Side-chain swaps in a minibinder against a bacterial DUF5053 domain-containing protein

Target sequence: MRTLKDDLLKMDTLHGEELDAHLIKMKALYIKPEEKEAIRKHLDAELNAIENRVDSLDKSITIREQMNEIIDLIPISYIAKNYFGKSRAWLYQRINGYRVRGRVYTLNDKEIETFNKALKDISNKIGSLSVS

Starting binder sequence: DKKQKRRLANIFEDFAKVVPKFLRVLVSDDDDDDDEEEEEGNEKMRKRLRRILKRFLKFAKRIFSQDDDPSGDDDDLTEEIEELAKAL

All structures and outcomes here are computational predictions, and none has been measured.

The first candidate swaps Asp14 to Glu in the binder's first helix, and predicted binding is essentially unchanged. Both acids form a salt bridge with target Arg53, although the longer glutamate rests against that arginine instead of target Ile50. The shared charge probably explains the tie. The starting design remains the parent sequence.

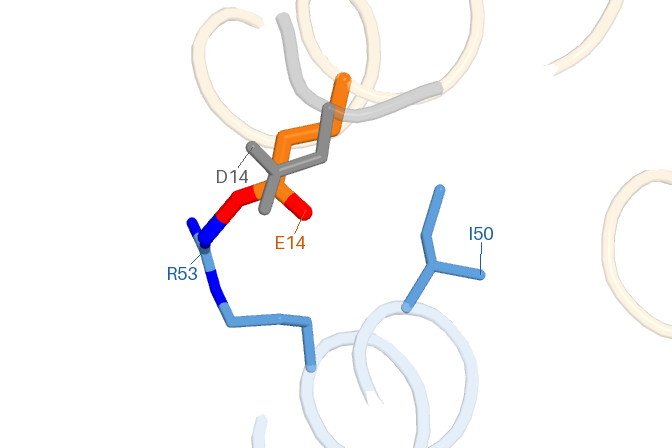
Asp14 to Glu beside target Ile50 and Arg53, with the old side chain gray, the new one orange and target residues blue. Throughout, dashed lines are the polar contacts of just the one model drawn; the description keeps to bonds found in a majority of the models.

Swapping Asp1 to Ser at the binder's tip and Gln4 to Leu in its first helix is predicted to stabilize the complex. Neither residue at position 1 makes steady contact. Gln4 grazes target Ser60, whereas leucine grazes target Leu57, a suitably nonpolar neighbor. Farther away, binder Arg24 and Arg62 gain salt bridges to target Asp20 and Glu65. The local contacts explain little, and neither swap can be credited alone. This candidate becomes the parent sequence.

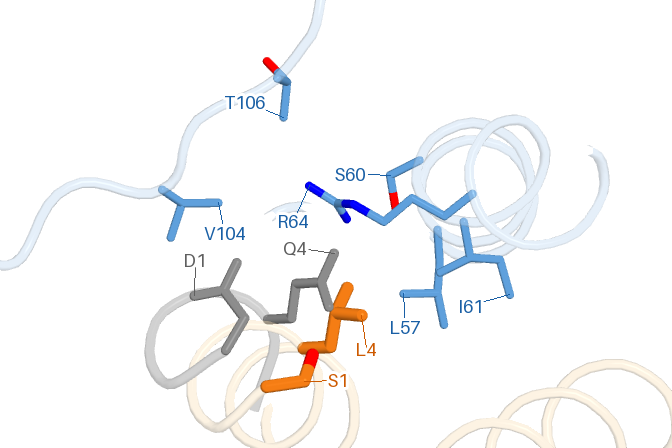
Gln4 to Leu and Asp1 to Ser, with target Leu57, Ser60, Ile61 and Arg64.

Changing Arg7 to Asp in the first helix has a neutral predicted effect. Arginine lies against target Leu57 and hydrogen bonds to target Ser56 and Ser60, while the short aspartate only brushes Leu57. Those bonds appear dispensable, perhaps because water can replace them. The parent sequence stays.

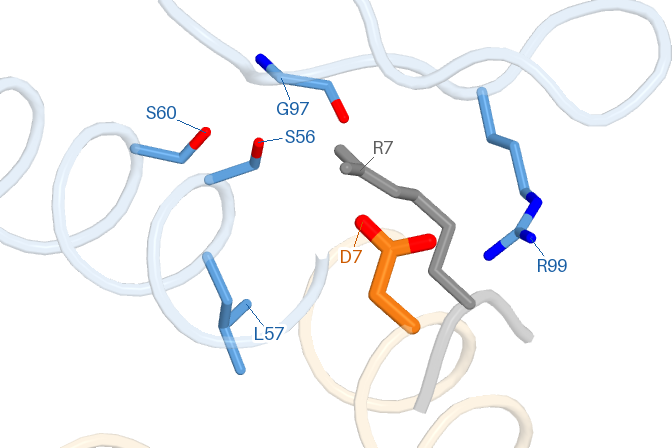
Arg7 to Asp near target Ser56, Leu57 and Ser60.

With Phe15 to Lys, also in the first helix, the candidate is predicted to bind worse. The aromatic ring packs against target Ile50 and Val54. Lysine lies against target Leu47 and Ile50, and binder Phe22 loses its hold on target Leu43 and Leu47. Placing a charge among hydrophobic side chains probably costs hydration energy and unsettles nearby packing. Phe15 is retained.

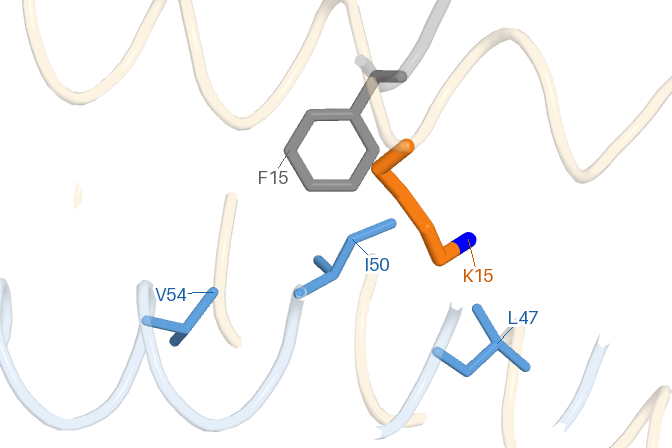
Phe15 to Lys among target Leu47, Ile50 and Val54.

Arg24 to Val, late in the first helix, leaves predicted stability about the same. The salt bridge to target Asp20 disappears, but valine keeps the contact with target Leu23, reaches target Ile24 and makes a backbone hydrogen bond to target Lys27. These gains may offset the loss, or the bridge may contribute little. The swap is not kept.

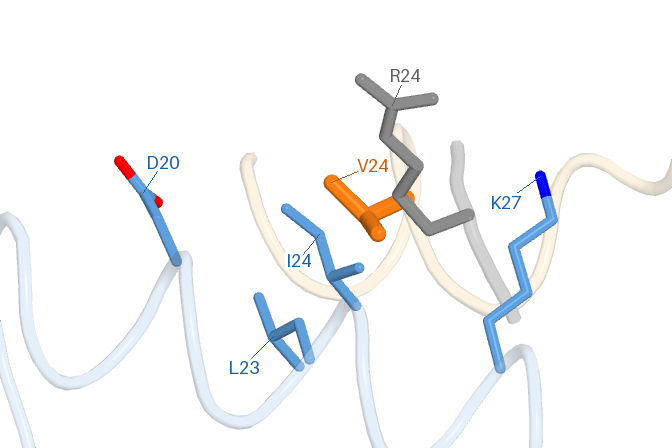
Arg24 to Val with target Asp20, Leu23, Ile24 and Lys27.

A candidate carrying Gln66 to Leu, in the loop after the second helix, is predicted to bind better. Glutamine hydrogen bonds to target Glu65, whereas leucine nestles against target Arg64 and Glu65. Binder Arg62 also gains packing with target Ile61 and a hydrogen bond to target Thr62. Long charged side chains have nonpolar stems, and covering them may be worth more than the lost bond. Leu66 joins the parent sequence.

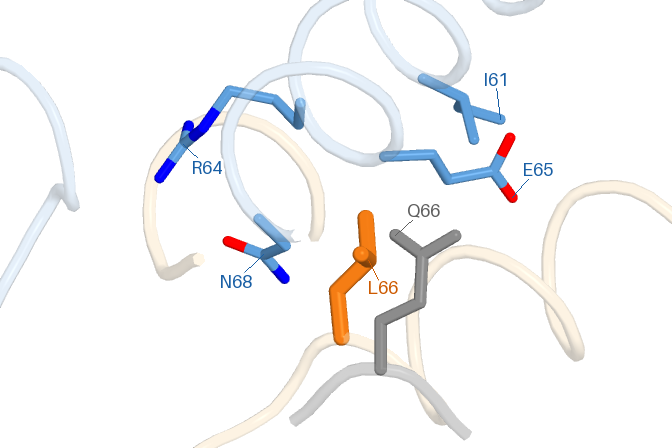
Gln66 to Leu near target Ile61, Arg64, Glu65 and Asn68, with the old binder overlaid on the new pose.

Replacing Phe59 with Asn in the second helix makes little predicted difference. Phenylalanine covers target Val54, Leu57, Asp58 and Ile61. Asparagine still meets Asp58 and Ile61 and hydrogen bonds to the backbone of Val54, which may compensate for its smaller surface. Phe59 stays.

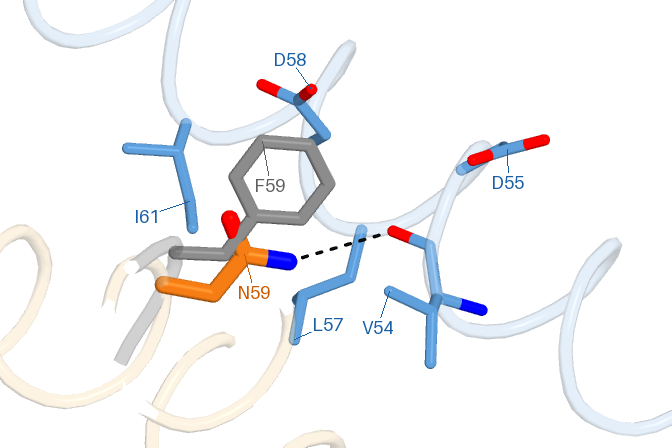
Phe59 to Asn facing target Val54, Leu57, Asp58 and Ile61.

Pro20 to Arg, within the first helix, is predicted to stabilize the complex. Proline hardly reaches target Leu23, while arginine forms a salt bridge with target Asp20. Proline also lacks the amide hydrogen used in helical hydrogen bonding, so the gain could reflect a more regular helix, the charge pair, or both. Arg20 is carried forward.

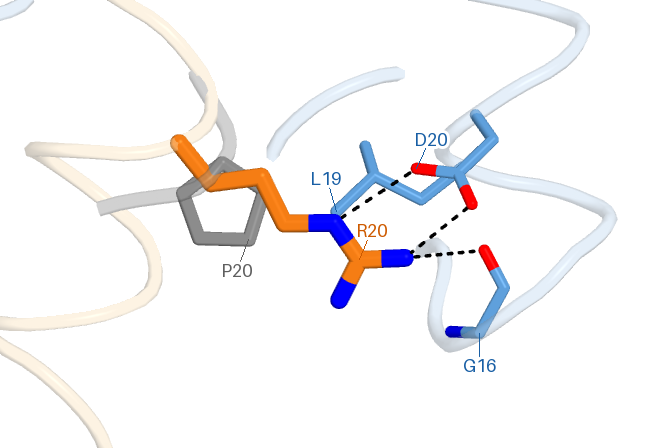
Pro20 to Arg near target Gly16, Leu19 and Asp20.

Trimming Ile52 to Val in the second helix has no clear effect on predicted binding. Isoleucine touches target Leu47 and Glu51, and valine, a carbon shorter, reaches only Glu51. The missing contact may matter little because other binder residues also cover Leu47. The parent sequence is unchanged.

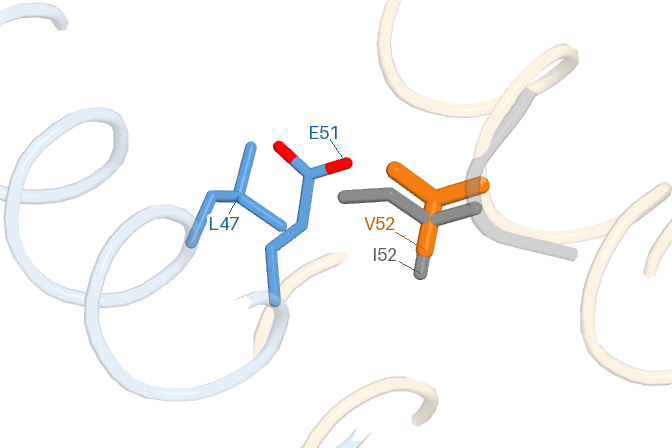
Ile52 to Val beside target Leu47 and Glu51.

For Glu38 to Asp, early in the second helix, the prediction is neutral. Glutamate leans on target Lys36 and pairs with its charge. Aspartate gives up the packing but forms salt bridges with both Lys36 and target Arg40. Either acid seems to suit this basic patch, and Glu38 remains.

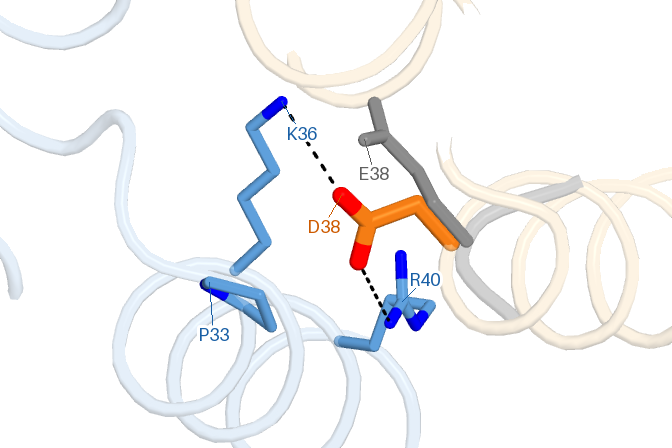
Glu38 to Asp near target Lys36 and Arg40.

The candidate with Asn10 to Ser in the first helix is predicted to bind about as well as the parent sequence. Both small polar residues merely skim target Arg53, so little is exchanged. The swap is set aside.

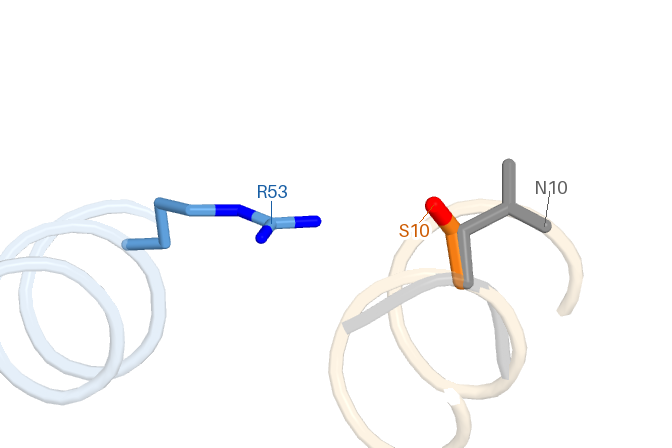
Asn10 to Ser next to target Arg53.

Together, Val18 to Thr in the first helix and Met45 to Leu in the second leave predicted stability level. Valine packs against target Leu43, Glu46 and Leu47. Threonine, similar in shape, keeps both leucine contacts and hydrogen bonds to Glu46. Leu45 preserves methionine's contacts with target Arg40 and Leu43 but loses target Asp44. Most nonpolar packing survives, which fits the result. Neither swap is adopted.

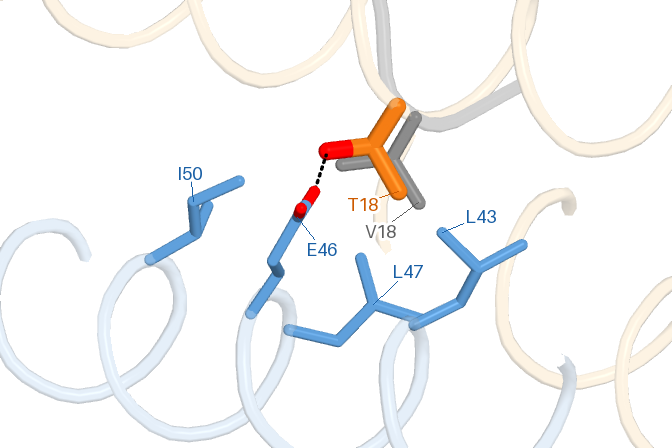
Val18 to Thr among target Leu43, Glu46, Leu47 and Ile50.

Combining Lys3 to Asp with Arg24 to Glu, at opposite ends of the first helix, scarcely alters predicted binding. Position 3 has no lasting target contact with either residue. Glu24 loses the salt bridge to target Asp20 but still rests on target Leu23. As with valine here, the bridge seems expendable. The parent sequence stands.

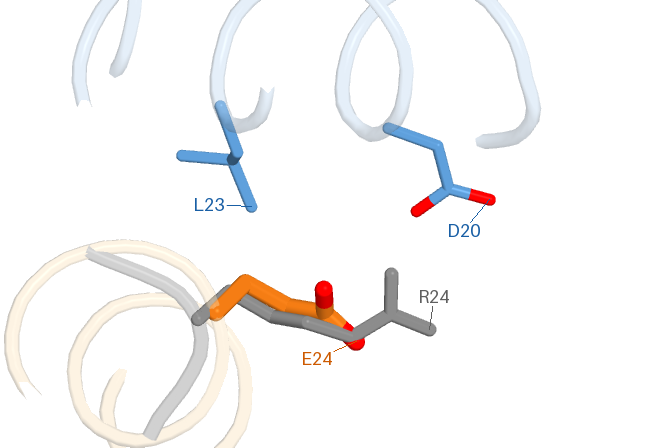
Arg24 to Glu beside target Asp20 and Leu23.

Arg6 to Ala in the first helix is predicted to neither stabilize nor destabilize the complex. Neither side chain engages the target consistently, so the interface has little to lose. Arg6 stays.

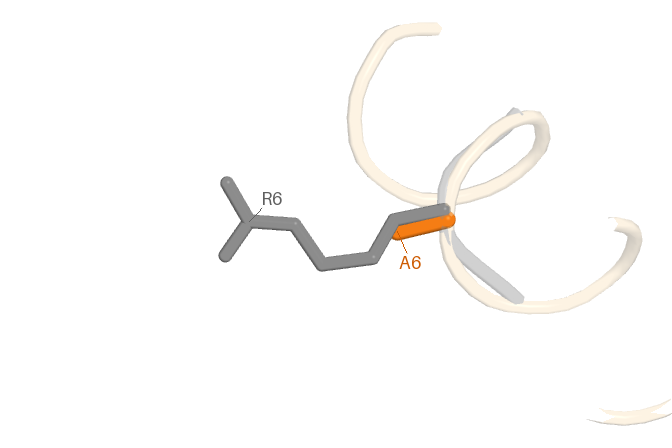
Arg6 to Ala, with no target residue close enough to draw.

Pairing Val18 to Thr with Lys86 to Glu gives much the same predicted binding as the parent sequence. Threonine again trades packing on target Glu46 for a hydrogen bond while holding target Leu43 and Leu47. Position 86, in the third helix, makes no steady contact with either charge. The result supports tolerance for threonine at position 18, but neither swap is kept.

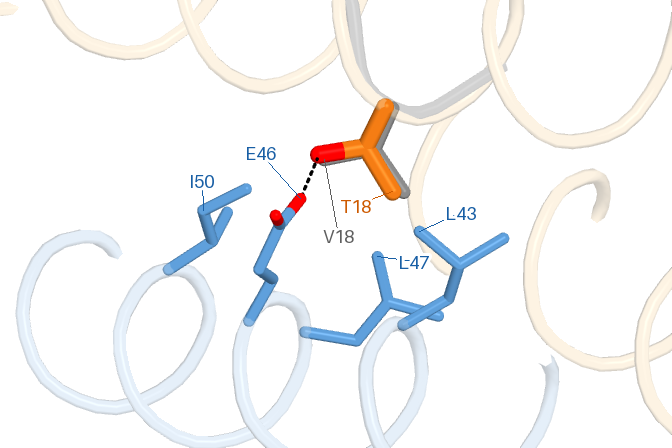
Val18 to Thr with target Leu43, Glu46, Leu47 and Ile50.

Swapping Lys3 to Ala near the start of the first helix leaves the prediction essentially unmoved. Lysine has no regular partner, and alanine only grazes target Asn96 and Tyr98, apparently too lightly to matter. Lys3 is retained.

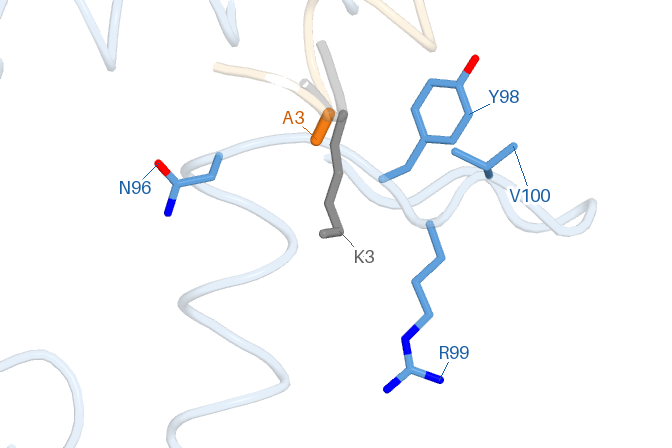
Lys3 to Ala near target Asn96 and Tyr98.

The best design carries Asp1 to Ser, Gln4 to Leu, Pro20 to Arg and Gln66 to Leu. It is predicted to bind far better than the starting design, with a confidently modelled interface in which binder Leu4 now packs against target Ser60, Ile61 and Arg64.

Final binder sequence: SKKLKRRLANIFEDFAKVVRKFLRVLVSDDDDDDDEEEEEGNEKMRKRLRRILKRFLKFAKRIFSLDDDPSGDDDDLTEEIEELAKAL

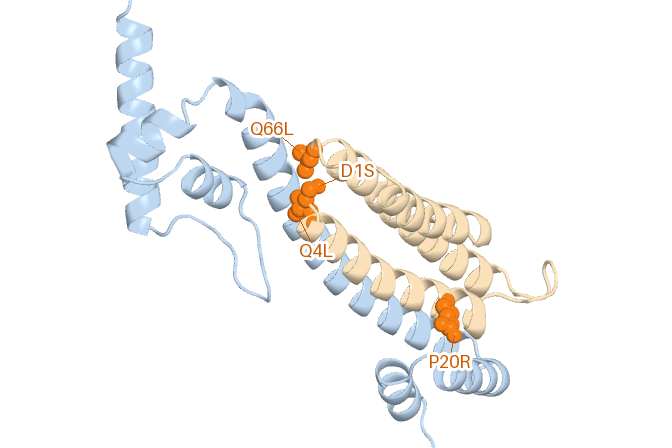
The final complex, with the target pale blue, the binder pale orange and side chains that differ from the start as orange spheres.

The predictions favor a binder that covers the target's hydrophobic stripe of Leu43, Leu47, Ile50, Val54, Leu57 and Ile61. Binder Phe15 appears important here, supported by nonpolar residues at positions 8, 11, 45, 49, 56 and 63, while positions 18 and 59 tolerate small polar residues that find a hydrogen bond. Leucine at position 66 is favored against target Arg64 and Glu65, and leucine at position 4 is favored in combination with Ser1.

Around this stripe, the models accept either acid at binder position 14, facing target Arg53, and at position 38, facing target Lys36. They prefer arginine at position 20, opposite target Asp20. Binder Arg48, Arg55 and Arg62 pair with target acids, though their value is untested, and the polar contacts of Arg7 and Arg24 appear optional. The predictions argue against lysine at position 15, proline at position 20, and expecting gains from positions such as 3, 6, 10 and 86 that scarcely meet the target.